# Designing a minibinder against a transglutaminase-like protease

The target is a transglutaminase-like protease from Methanocaldococcus bathoardescens, and the sequence shown may be just one domain of it. The binding site is mostly helical, with nonpolar side chains bordered by charged ones.

Target sequence: MIYWLFVRNEKSLKNKFKKILDLIISTFKTSLTTNEILEYKWAICRDYAKLTASLLLNLYPKNKIYFLTFPRHVATGIEINGKIYILDQKMPILTPSAWLNKWNVNEANLLELKKENNKLHVEYVGKIRRDFSINFNQKWLKELLKEVINAINENRERVDYIIKKGLKFYDINDDIIKESLVRMIKYYLQKELVSKFCRIHDIKLNKKGEDIVINIKLKGD

The binder has 86 residues and meets the site with two helices.

Starting binder: MSKKERKALKKERKMLRKLIKEVNDLGNMTEALLMLMIEVKKNLPKGSKKWKKVKHIVALLKELDFEVSILYNNIKNRIEEIEDML

In silico complex, binder last:
């Protein structure tokens, strides 16, 4: 009985997602429809990659848009000023080397996407390869949450947290990546803190050598 | 607990583990789309027709992500409850 209630709720939320996607498509008049994007029989990464590509092709018609593929995985990338930024299901946006390290893969195929006569065309244009090898994990995010909760409970005015050797994964010298990482942290904290998120005043990122320093300002109860 | 009851709980747990993966995927897509729409909104003229539509879309995505998170946690709690029974 309770299982069936969960299934019904999941179906309702999927329908809400489809309606939102329809609204986005109508607002920006993308070339792919909701049904052409969503193929739940396929891997979810493919549905996400198609959705992202459809939006980016419409929003950034002058930029090169890519699929990046390796066995059983696909993501979407955009080229801005000669650099590729990868959007793969989760925040933040990653560089090619960081993205490859996240998946522990040495290379991926680069497929350029073009919209021609309202049809999507795909062309193999080469490969990307990682130029460093380092373990990737996001355990720091849960540790940050723990520190923020402690600081709120202790009525402190700030939290300073360090992502050791974080600069290789999150190149915050790049404003696109920096802003995406701030959004990820803010959204994660908003989701986990719920009502206590009102205690967050500001989130800033700075580099210190190879490390990333997260500075969070808290406001009073 | 009877052998029949234990078998039924194991079947429910298996089905819930499949469902929670689907809910997690929906949450991930919702969050990714939310991030993209926030970025789009920042690049639109404030107060324009598209800006207002994207503002509404962002609000819908935030609401959906919250609802997906509630469902995820409810399923997770039921799985943990079953595991404690077994």
């Amino acid at each position: 009985m309770i299982y069936w209630l969960f299934v019904r709720n999941e179906k309702s939320l999927k329908n809400k997602f489809k309606k939102i996607l329809d609204l986005i498509i109508s607002t920006f008049k993308t070339s792919l429809t909701t049904n052409e994007i969503l193929e739940y029989k396929w891997a979810i990464c493919r549905d996400y990659a198609k959705l992202t590509a459809s939006l980016l092709l419409n929003l950034y018609p002058k930029n090169k848009i890519y699929f990046l593929t390796f066995p059983r995985h696909v993501a979407t990338g955009i080229e801005i000023n000669g650099k590729i930024y990868i959007l793969d299901q989760k925040m933040p946006i990653l560089t090619p080397s960081a993205w490859l390290n996240k998946w522990n893969v040495n290379e991926a195929n680069l497929l350029e996407l073009k919209k021609e006569n309202n049809k999507l065309h795909v062309e193999y244009v080469g490969k990307i390869r990682r130029d460093f090898s380092i373990n990737f994990n996001q355990k720091w995010l849960k540790e940050l949450l723990k520190e923020v909760i402690n600081a709120i409970n202790e009525n402190r005015e700030r939290v300073d947290y360090i992502i050791k050797k974080g600069l290789k994964f999150y190149d915050i010298n790049d404003d696109i990546i920096k802003e995406s990482l701030v959004r990820m942290i803010k959204y994660y904290l908003q989701k986990e803190l719920v009502s206590k998120f009102c205690r967050i005043h500001d989130i800033k990122l700075n580099k210190k050598g190879e490390d990333i320093v997260i500075n969070i300002k808290l406001k009073g109860d | 607990m009877s052998k029949k009851e234990r078998k039924a709980l194991k079947k429910e747990r298996k089905m819930l583990r499949k469902l929670i993966k689907e809910v997690n995927d929906l949450g991930n897509m919702t969050e990714a789309l939310l991030m993209l729409m926030i970025e789009v909104k920042k690049n639109l003229p404030k107060g324009s027709k598209k800006w207002k539509k994207v503002k509404h879309i962002v609000a819908l995505l935030k609401e959906l992500d919250f609802e997906v998170s509630i469902l995820y946690n409810n399923i997770k709690n039921r799985i943990e409850e079953i595991e404690d029974m077994l």

All structures and binding outcomes here are computed predictions, not experimental observations. Each variant is built on the working design, the best so far, and compared with it.

## The target's N-terminal helices and the opposite rim

Problem. Binder Leu26 touches target Leu13, Lys14 and Phe17, while binder Met35 touches target Met91 and binder Ile75 touches target Phe6. True or false: L26Y, M35Y and I75W together weaken predicted binding.

Solution. True, so the working design stays. Tyr35 adds target Ile93 and Arg183, and Trp75 keeps Phe6, but Tyr26 loses Leu13. Other binder residues let go of target Tyr3, Val7 and Glu10, suggesting that the bulky rings disturb the fit along that helix.

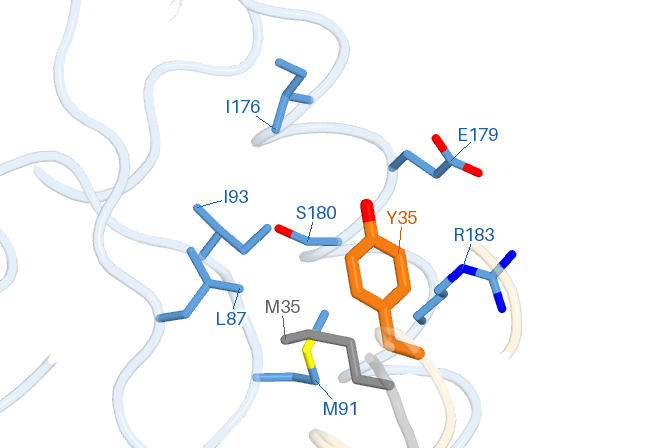
M35Y near target Met91, Ile93 and Arg183, with the old side chain gray, the new one orange and target residues blue. Here and below, any dashes link polar atoms that lie close in one sampled model; the text follows the consensus of the predictions, so the two can differ.

Problem. Binder Leu60 rests against target Ile20, and binder Asn74 against target Phe6. Do L60D and N74R make the binder less effective in the model?

Solution. No, it is about equally effective, and neither change is kept. Both new residues retain their partners, although binder Leu64 loses Ile20. These positions may be exposed enough for a charge to remain in water.

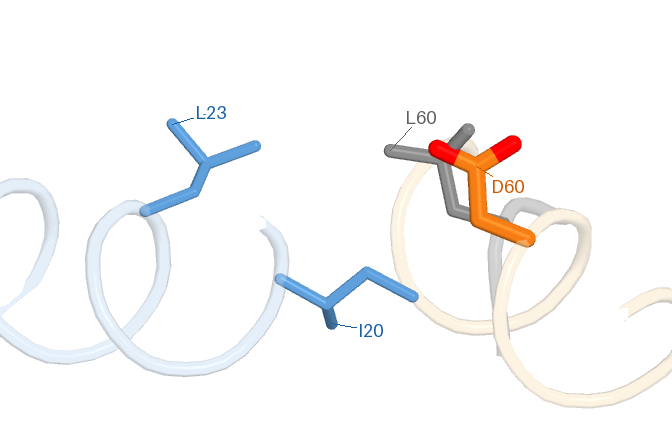
L60D beside target Ile20 and Leu23.

Problem. Binder Lys42 forms a salt bridge with target Glu179 but lies near the like-charged Arg183. Binder Asp65 hydrogen-bonds to target Tyr187 and pairs with Lys191. Tag the predicted binding of the K42Q, D65G variant: better, worse or tie.

Solution. Tie, leaving the working design as it is. Neither Gln42 nor Gly65 holds a lasting contact. Exposed salt bridges often contribute little, and removing the repulsion from Arg183 may offset some of the loss.

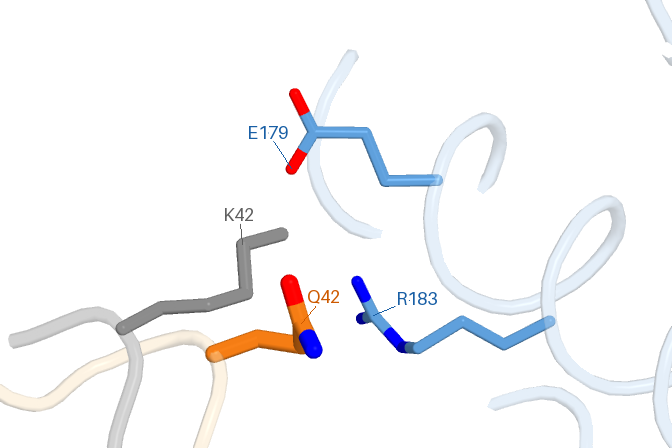
K42Q beside target Glu179 and Arg183.

Problem. Binder Ile38 grazes target Arg183, and binder Lys53 touches target Thr27. True or false: I38M with K53M is predicted to weaken binding.

Solution. False; it hardly shifts, and the pair is set aside. Met38 makes no persistent contact, while Met53 keeps Thr27 and adds target Leu23. That extra nonpolar contact may be too peripheral to matter.

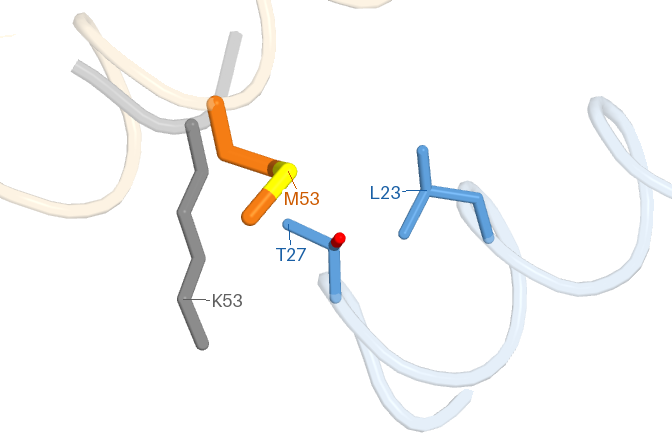
K53M beside target Leu23 and Thr27.

Problem. Binder Leu19 touches target Phe6, Val7 and Glu10. Binder Glu67 touches target Leu13 and forms a salt bridge with Lys16. Do L19M and E67V reduce predicted binding?

Solution. No, it stays about level, and the working design stands. Met19 trades Glu10 for target Tyr3, and Val67 keeps Leu13. Methionine seems an adequate nonpolar substitute, and binder Glu63 takes over the bridge to Lys16, which may cover that loss.

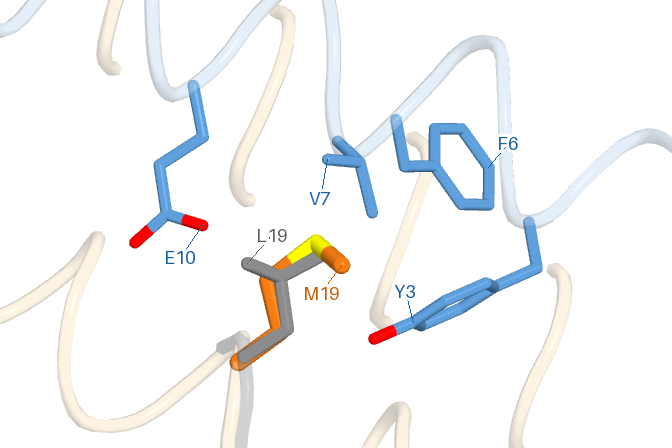
L19M near target Tyr3, Phe6, Val7 and Glu10, with the old binder overlaid on the new pose.

Problem. Binder Glu22 sits near the like-charged target Glu10, and binder Leu61 touches target Ile20. Is the E22S, L61V variant predicted to be better, worse or tied?

Solution. Tied, so it is not adopted. Ser22 hydrogen-bonds to target Glu10 and Lys14, and Val61 still reaches Ile20. Replacing repulsion with hydrogen bonds looks favorable, but water competes for such bonds, and the smaller valine could cancel a gain.

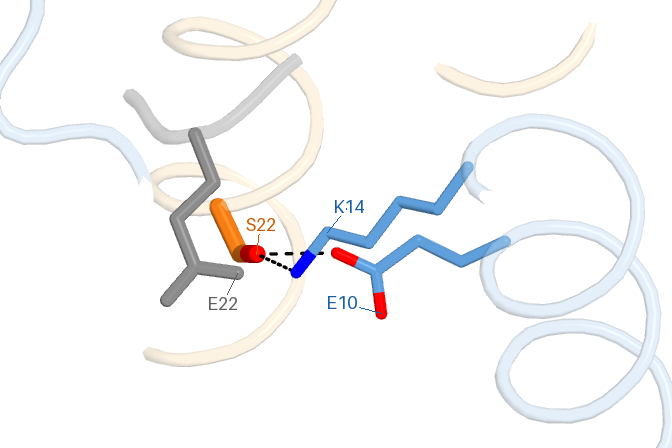
E22S beside target Glu10 and Lys14.

Problem. Binder Leu19 lies against target Phe6, Val7 and Glu10, and binder Leu26 against target Leu13, Lys14 and Phe17. True or false: L19A with L26S makes a weaker binder in the model.

Solution. True, much weaker, and the variant is discarded. Ala19 falls out of contact, and Ser26 exchanges its former partners for target Trp42. The short side chains probably leave nonpolar surface uncovered, though the cost cannot be divided between them.

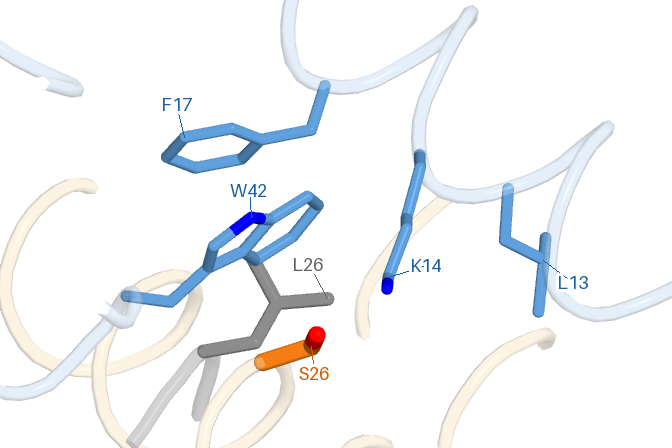
L26S with target Leu13, Lys14, Phe17 and Trp42.

Problem. Binder Asn74 touches target Phe6, while binder Met85 has no regular partner on the target. Do N74D and M85K lower predicted binding?

Solution. No, it is much the same, and neither is retained. Asp74 still meets Phe6, and Lys85 stays clear of the target. With both arginine and aspartate accommodated, position 74 appears indifferent to charge.

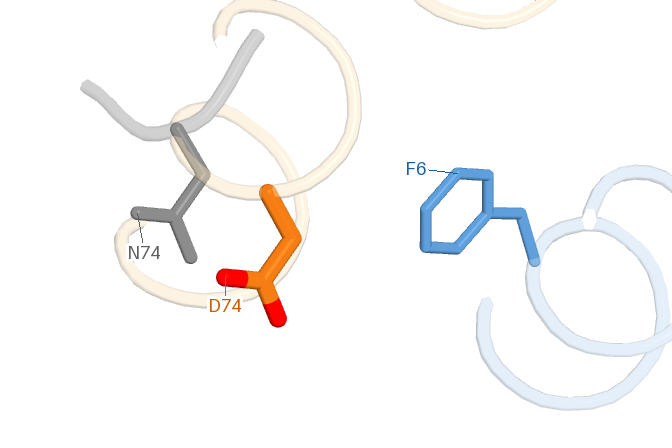
N74D beside target Phe6.

## Around target Tyr187 and Lys191

Problem. Binder Glu31 touches target Tyr187 and forms a salt bridge with Lys191. Binder Glu39 pairs with target Arg183, and binder Ser69 only brushes Lys191. Tag the predicted binding of E31M, E39M and S69A together: better, worse or tie.

Solution. Better, and this becomes the working design. Met31 lies against target Met91, Arg183 and Tyr187. Met39 makes a hydrogen bond involving backbone with target Tyr60, and Ala69 settles against Lys191. Flexible nonpolar side chains may suit this surface because they avoid the cost of stripping water from glutamate, but no single change can be credited.

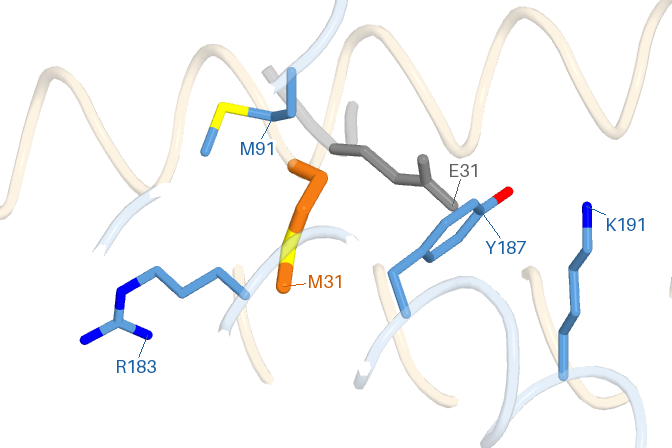
E31M among target Met91, Arg183, Tyr187 and Lys191.

## The target's Phe6 and Phe17 surfaces

Problem. Binder Leu19 touches target Phe6, Val7 and Glu10; binder Leu64 touches target Leu13, Lys16, Phe17 and Ile20; and binder Ile75 touches Phe6. True or false: L19W, L64V and I75Y weaken predicted binding.

Solution. True, so none is carried forward. Trp19 retains only Glu10, and Val64 only Lys16. Tyr75 leaves Phe6 to hydrogen-bond with Glu10, and binder Leu16 loses target Tyr3 and Phe6. The rings probably fit poorly, while valine seems too short to span what leucine covers.

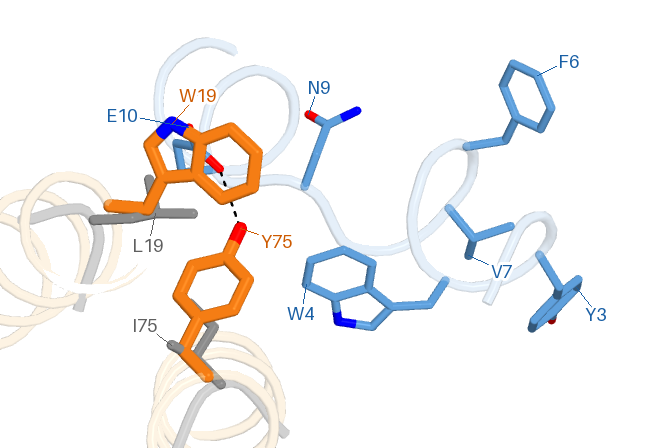
L19W and I75Y near target Tyr3, Phe6, Val7 and Glu10.

Problem. Binder Met29 touches target Phe17 and Trp42, and binder Phe66 grazes target Arg199. Do M29L and F66S make the binder less effective in the model?

Solution. No, more effective, and both enter the working design. Leu29 keeps Phe17 and trades Trp42 for target Tyr48. Ser66 hydrogen-bonds to target Gln190, which binder Ala69 now also touches. The gain could come from a snugger leucine, from replacing a little-used ring with a polar group, or from both.

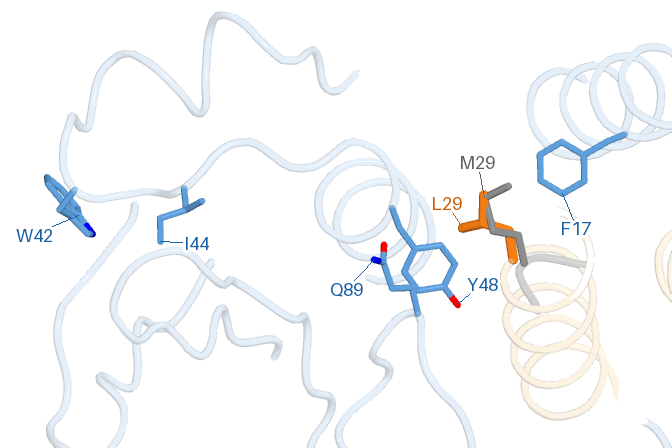
M29L with target Phe17, Trp42 and Tyr48.

## The target's Tyr48 to Tyr60 stretch and its neighbors

Problem. Binder Leu33 touches target Phe17 and Ile24, and binder Leu36 touches target Thr52. Is the L33M, L36D variant predicted to be better, worse or tied?

Solution. Worse by a wide margin, and it is dropped. Met33 keeps Ile24 but exchanges Phe17 for target Leu51. Asp36 only skims target Tyr48, Thr52 and Leu87, and binder Leu29 loses Tyr48. An unpaired charge in largely nonpolar surroundings is a likely cause, although Met33 may contribute.

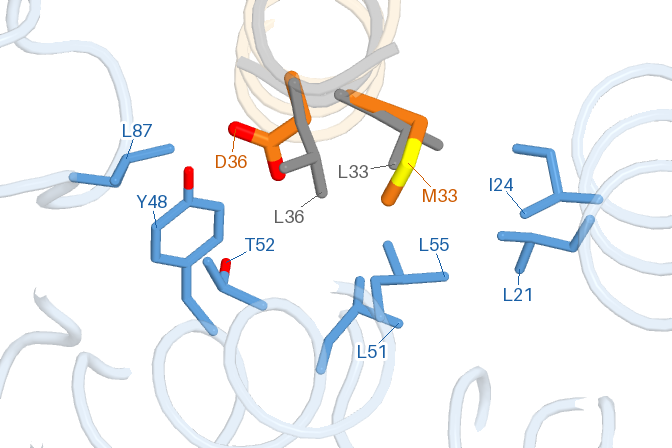
L33M and L36D near target Ile24, Tyr48, Leu51, Thr52 and Leu87.

Problem. Binder Met31 now touches target Met91, Met184 and Tyr187. Binder Met39 touches target Leu87 and has its backbone-mediated bond with Tyr60, while binder Val40 touches target Phe28 and Leu59. True or false: M31F, M39E and V40I weaken predicted binding.

Solution. True, and greatly, so the working design is unchanged. Phe31 loses Met91, while Ile40 keeps valine's partners. Glu39 gives up Leu87 and Tyr60 and sits near the like-charged target Glu179, without regaining its earlier bridge to Arg183. That repulsion may add to a poorer fit by the rigid ring.

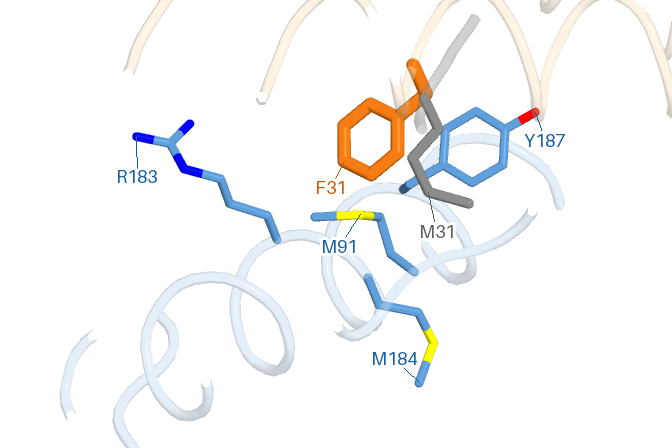
M31F among target Met91, Arg183, Met184 and Tyr187.

Problem. Binder Asn43 touches target Tyr60, and binder Asp65 now simply rests against target Tyr187. Do N43A and D65G reduce predicted binding?

Solution. No, they improve it, giving a new working design. Ala43 meets target Leu59 as well as Tyr60, while Gly65 scarcely reaches Tyr187. Binder Asn28, Leu29 and Ala32 gain contacts with the target loop at Gln89 and Lys90, so smaller side chains may allow closer seating. D65G earlier appears in a tie, but its different partner and background prevent crediting N43A alone.

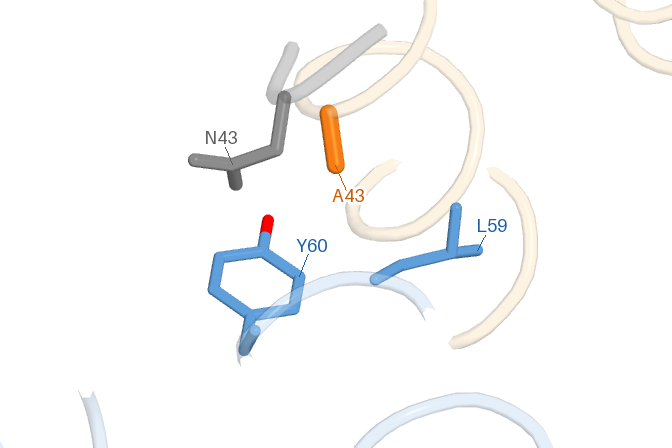
N43A beside target Leu59 and Tyr60.

Problem. Binder Met15 touches target Tyr3, and binder Leu36 touches target Thr52 and Leu55. Tag the predicted binding of the M15P, L36F variant: better, worse or tie.

Solution. Tie, so the working design stays. Pro15 keeps Tyr3, and Phe36 adds target Leu56 and Leu87. However, binder Met39 loses its bond with target Tyr60, Val40 loses Leu55, and Ala43 loses Leu59. The ring may gain its contacts at its neighbors' expense, and proline can also strain a helix.

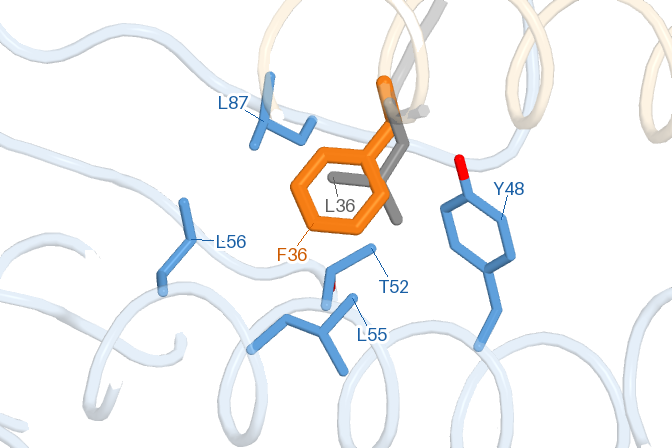
L36F among target Tyr48, Thr52, Leu55, Leu56 and Leu87.

## What the target wants

The best design overall carries M29L, E31M, E39M, N43A, D65G, F66S and S69A. It is predicted to bind far better than the starting binder, with a confidently modelled interface.

Final binder: MSKKERKALKKERKMLRKLIKEVNDLGNLTMALLMLMIMVKKALPKGSKKWKKVKHIVALLKELGSEVAILYNNIKNRIEEIEDML

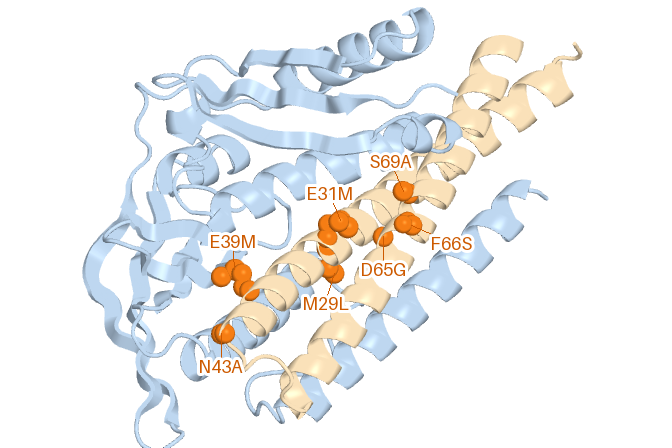
The final complex, with the target pale blue, the binder pale orange and side chains that differ from the start as orange spheres.

The predictions favor medium-sized nonpolar side chains along the target's N-terminal helices. Binder Leu19 and Ile75 cover target Phe6, and binder Leu26, Leu29, Leu33 and Leu64 surround target Phe17. Binder position 36 suits a nonpolar residue against target Thr52 and Leu55, with no net gain seen from phenylalanine.

Toward the rim, the model favors methionine at binder positions 31 and 39, near target Tyr187 and Leu87 respectively. It also favors small residues at binder 43, 65 and 69, and serine at 66 to hydrogen-bond with target Gln190. Binder positions 22, 42, 53, 60, 67 and 74 appear more tolerant.

Since every change comes with others, the warnings are inferences too. The predictions argue against large rings at binder 19, 26, 31 and 75, shortened side chains at 19, 26 and 64, and acidic residues at 36 and 39. Overall, they favor a close nonpolar fit over added bulk or exposed salt bridges.